# Nanobody variants against a Proteus DUF1090 protein

The target is a DUF1090 domain-containing protein from Proteus.

Target sequence: MKKYIFTAIILSLTASYASAETAVNGCDIKKQNIQRQIDYAKMHGNQYRVQGLERALNKVERYCTPEKVVEDTRLELREKQLEVKERELELKEAQLKGERDKITKREDKLAQAKAELKAAEEELELLTKK

Starting nanobody, numbered sequentially along the chain: QVQLVESGGGLVQAGGSLRLSCAASGFTFRKRPMGWYRQAPGKQRELVAAISSDGSADYGDSVKGRFTISRGNAKNTVYLQMNSLSVEDTAVYYCARPLRVDDISLYYGDYVYWGQGTQVTVSS

All structures and outcomes here are computed predictions, untested by experiment.

## 1. Positions 101 and 108

V101->G + Y108->F lowers predicted affinity relative to the start. In the starting CDR3 loop, V101 lies against target D72, L75 and E76, and Y108 against target L53. The variant cannot be placed reliably, though glycine may cost packing and loosen the loop.

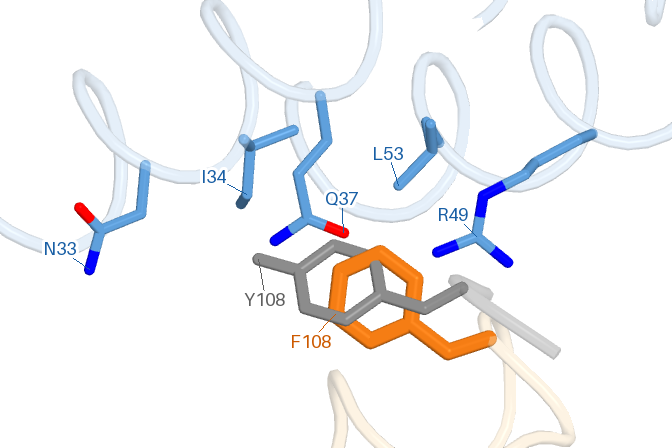
Y108->F near target I34, Q37 and L53, with the old side chain gray, the new one orange and target residues blue. Here and below, any dashes link polar atoms that lie close in one sampled model; only those that persist from model to model count as bonds in the text.

## 2. Positions 101 and 105

V101->H + S105->I comes out ahead in the prediction and becomes the running best. Histidine keeps valine's packing and its backbone hydrogen bond to target E76, while neither residue at 105 makes steady contact. The contacts do not explain the gain.

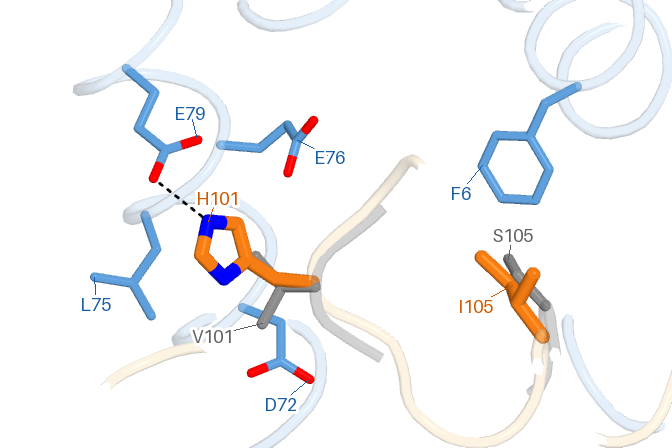
V101->H + S105->I, shown with target D72, L75 and E76.

## 3. Positions 101, 107, 110 and 111

With H101->K + Y107->M + D110->Y + Y111->I, computed binding drops sharply. Three packing rings are replaced: H101 beside target L75, Y107 on target R55, A56 and K59, and Y111 on target F6. Their loss may matter, but no dependable pose emerges to show it.

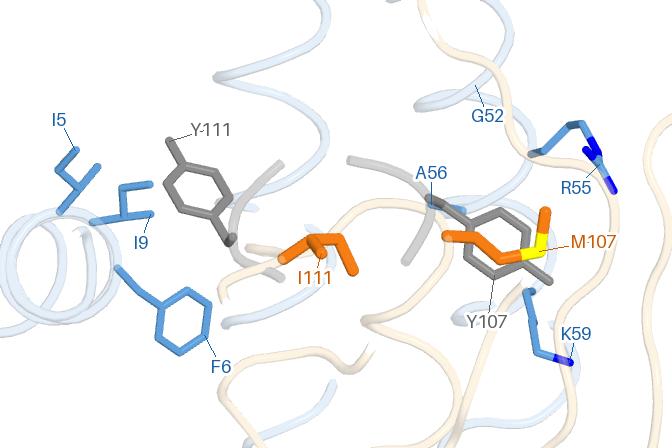
Y107->M + Y111->I laid onto the earlier pose, with target F6, R55, A56 and K59.

## 4. Positions 31, 107, 108 and 111

K31->I + Y107->F + Y108->F + Y111->D is less likely to bind, by the model. The nanobody shifts, positions 107 and 111 lose steady contact, and I31 only grazes target E79. F108 keeps a backbone hydrogen bond to target R49 but leaves target I34. Weaker aromatic packing may be responsible.

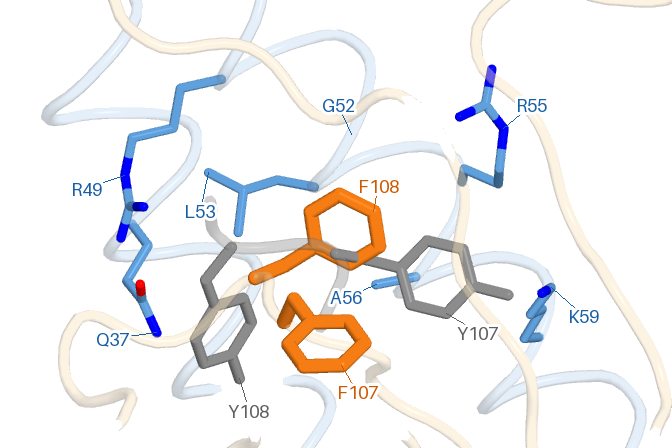
Y107->F + Y108->F with target R49, G52, L53 and A56.

## 5. Positions 31, 99 and 101

Predicted affinity is higher for K31->I + L99->K + H101->V, the new running best. In CDR1, K31 sits near the like-charged target R78, whereas I31 rests against target L75 and E79. Binder T28 also gains a hydrogen bond to target E79.

K99 hardly reaches the target, and V101 keeps the backbone bond to target E76. Relief of charge repulsion plausibly helps, although K31->I also appears in variant 4, which falls behind.

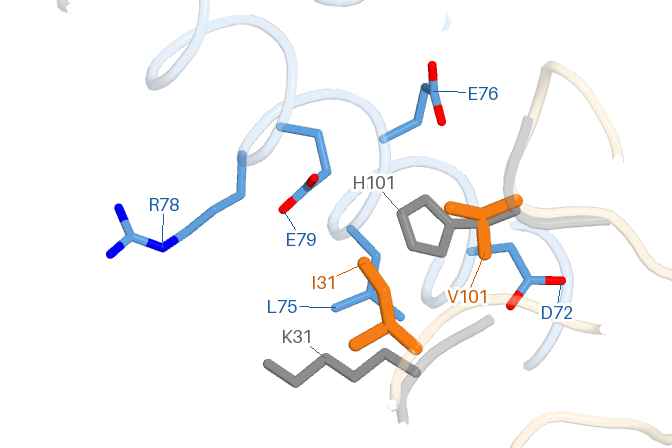
K31->I + H101->V with target L75, E76, R78 and E79.

## 6. Positions 103 to 105

Computed binding goes down with D103->I + I104->D + I105->S. Binder position 104 trades hydrophobic contact with target A56 and V60 for a salt bridge to target K30, while 103 and 105 have no steady partners. The short aspartate may not repay the lost packing.

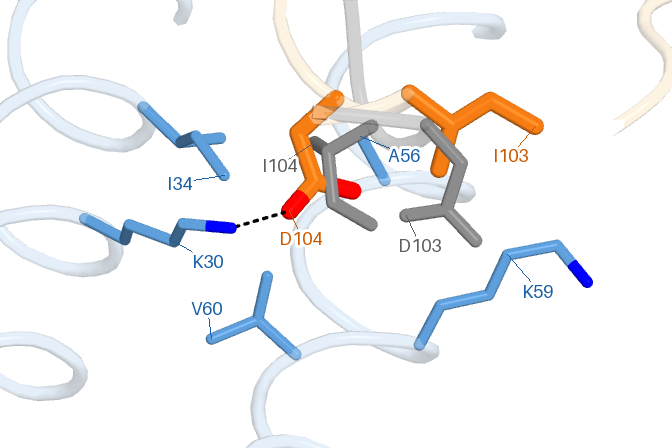
D103->I + I104->D with target K30, A56 and V60.

## 7. Positions 58 and 100

D58->G + R100->T comes out far behind in the prediction. Two salt bridges disappear, from CDR2 D58 to target R55 and from CDR3 R100 to target E123. The nanobody moves, and its I104 and Y107 lose packing, suggesting that one or both bridges hold its orientation.

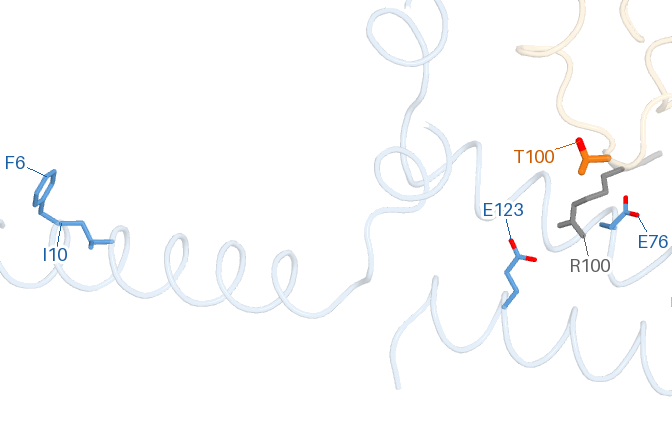
R100->T with target E76 and E123.

## 8. Positions 28, 100 and 111

For T28->N + R100->H + Y111->V, predicted affinity is lower. N28 preserves the hydrogen bond to target E79, but H100 loses the bridge to target E123 and V111 loses contact with target K2. The pose changes, bringing binder D102 near the like-charged target D72. Histidine, shorter and mostly neutral, is probably a poor replacement for arginine.

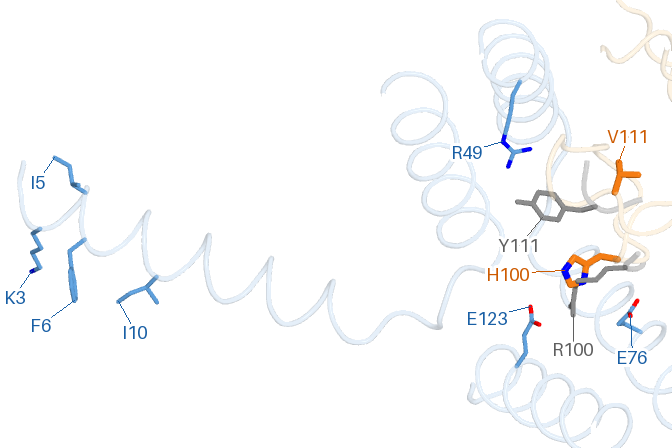
R100->H + Y111->V with target F6, E76 and E123.

## 9. Positions 103 to 105 and 111

Computed binding goes up with D103->I + I104->E + I105->N + Y111->N, which becomes the running best. Position 104 leaves target A56 and V60 to form a salt bridge with target K30 and pack against target K30 and I34. The other three new residues make no steady contact.

Glutamate is one methylene longer than the aspartate of variant 6, which may let it supply both charge pairing and packing. The two variants also differ at 105 and 111, so E104 cannot be credited alone.

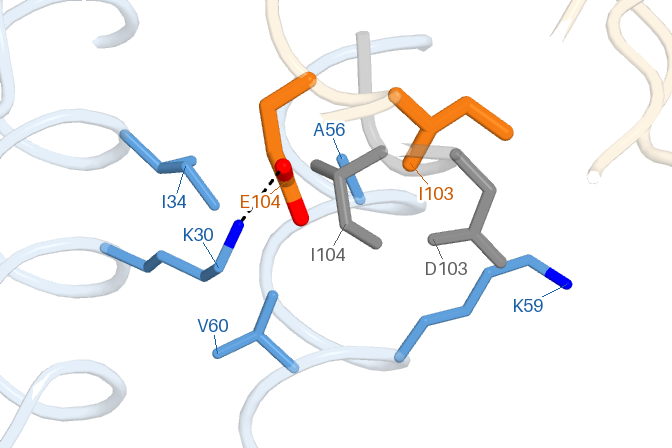
D103->I + I104->E with target K30, I34, A56 and V60.

## 10. Positions 58, 99, 107 and 108

By the model, D58->N + K99->L + Y107->F + Y108->F is much less likely to bind. It removes the charge paired with target R55 and the hydroxyls of both tyrosines lying against target L53. Either loss could contribute, but the pose is too uncertain to assign new contacts.

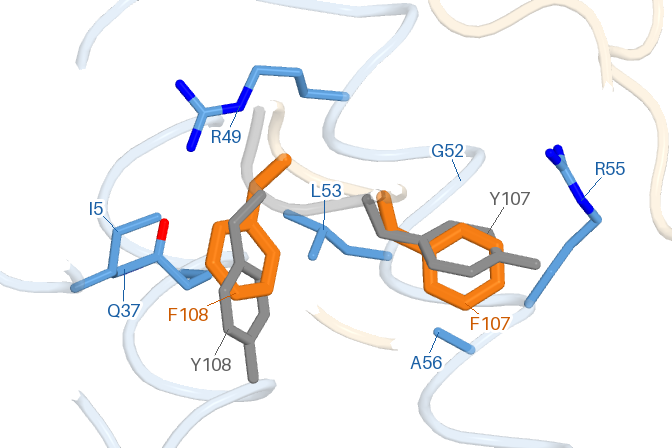
Y107->F + Y108->F laid onto the earlier pose, with target Q37, L53 and A56.

## 11. Positions 31, 57, 104 and 111

I31->M + A57->Y + E104->Y + N111->I gives much lower predicted affinity. Y104 abandons target K30 and I34 for target K59, V60 and C64, and position 31 moves from target E79 to L75. Y57 and I111 find no steady partner. The new packing apparently fails to offset the lost salt bridge.

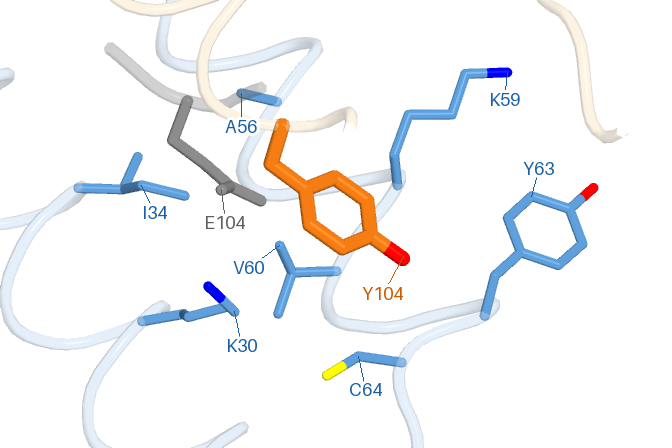
E104->Y with target K30, I34, K59, V60 and C64.

## 12. Positions 100, 108 and 110

R100->N + Y108->E + D110->L falls far behind in the prediction. No reliable pose is found. Asparagine cannot form the salt bridge to target E123, and glutamate probably suits the hydrophobic target I34 and L53 less well than tyrosine does.

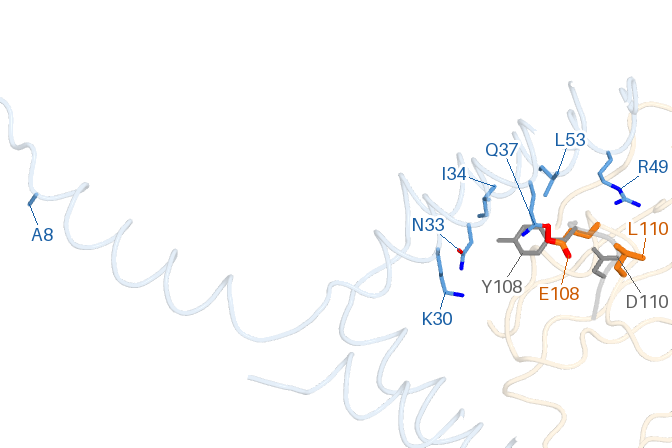
Y108->E + D110->L with target I34, Q37, R49 and L53.

## 13. Positions 102, 104 and 108

With D102->E + E104->I + Y108->I, computed binding goes down. E102 maintains one salt bridge to target K30, but I104 loses the other and makes only glancing contacts. I108 touches target L53 and A56 without tyrosine's contacts to target I34, Q37 and R49, perhaps because it is too small to span them.

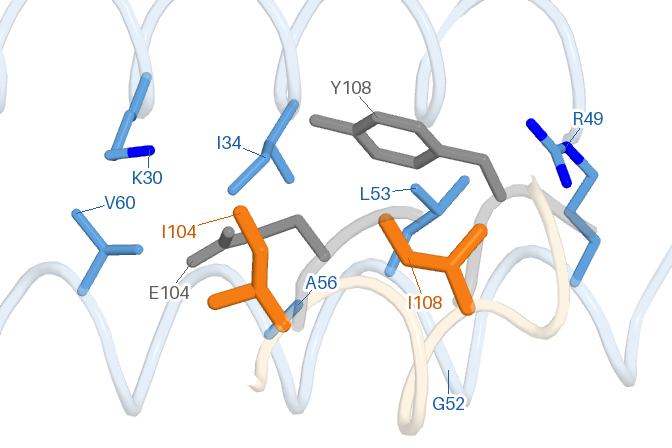
E104->I + Y108->I with target K30, I34, L53 and A56.

## 14. Positions 100, 102 and 108

Predicted affinity is far lower for R100->E + D102->R + Y108->F. The variant has no trustworthy placement. In the previous pose, E100 would face target E123 and R102 would face target K30, probably turning two attractions into repulsions.

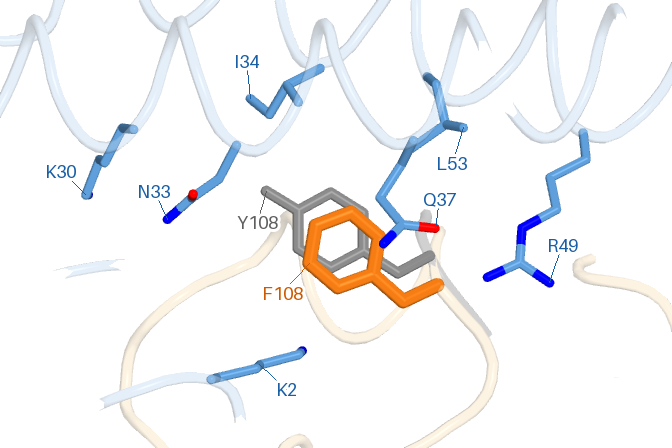
Y108->F with target I34, Q37, R49 and L53.

## 15. Positions 104, 107 and 108

E104->V + Y107->V + Y108->S sends computed binding steeply down. V104 retains target I34 but loses the bridge to target K30, and V107 no longer reaches target L53. S108 keeps the backbone bond to target R49 but loses target I34 and Q37. The smaller side chains likely cover these helices too thinly.

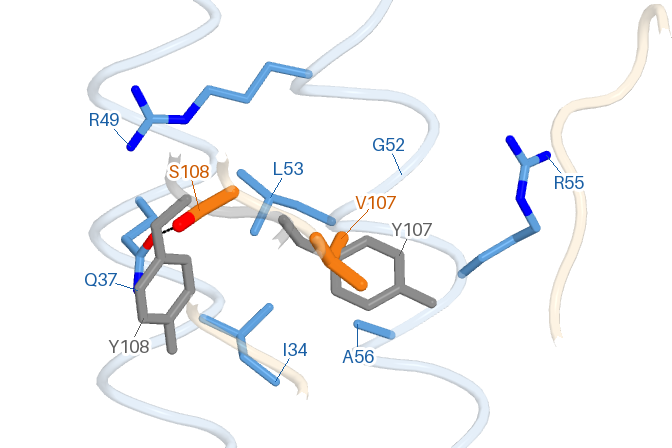
Y107->V + Y108->S with target I34, Q37, L53 and A56.

## Final design and target preferences

Variant 9 is the overall best: QVQLVESGGGLVQAGGSLRLSCAASGFTFRIRPMGWYRQAPGKQRELVAAISSDGSADYGDSVKGRFTISRGNAKNTVYLQMNSLSVEDTAVYYCARPKRVDIENLYYGDNVYWGQGTQVTVSS

It differs from the start by K31->I + L99->K + D103->I + I104->E + S105->N + Y111->N. Its predicted affinity is far higher, and its interface is modelled with moderate confidence.

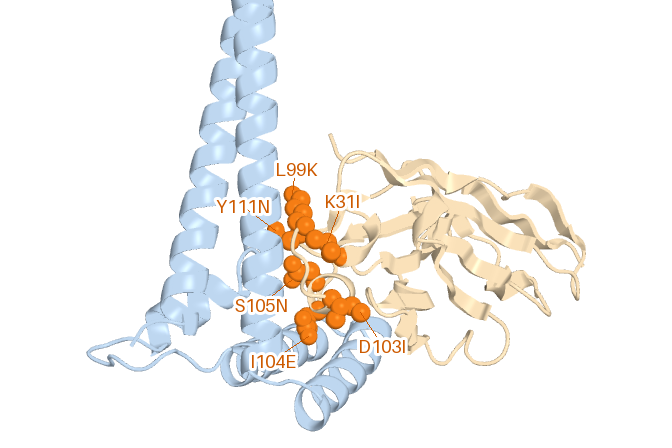
The final complex, with the target pale blue, the binder pale orange and side chains that differ from the start as orange spheres.

Because every variant combines substitutions, preferences at single positions are inferences. The predictions favor complementary charges: binder D102 and E104 at target K30, binder D58 at target R55, and binder R100 at target E123. Binder R32 also pairs with target E76 but is never varied.

For packing, they favor tyrosines at binder 107 and 108, covering target I34, Q37, G52, L53 and A56. Isoleucine appears to suit binder position 31, and 101 accepts valine or histidine with its backbone bonded to target E76. The predictions argue against removing or reversing the paired charges, placing a positive charge near target R78, or replacing either tyrosine, even with phenylalanine.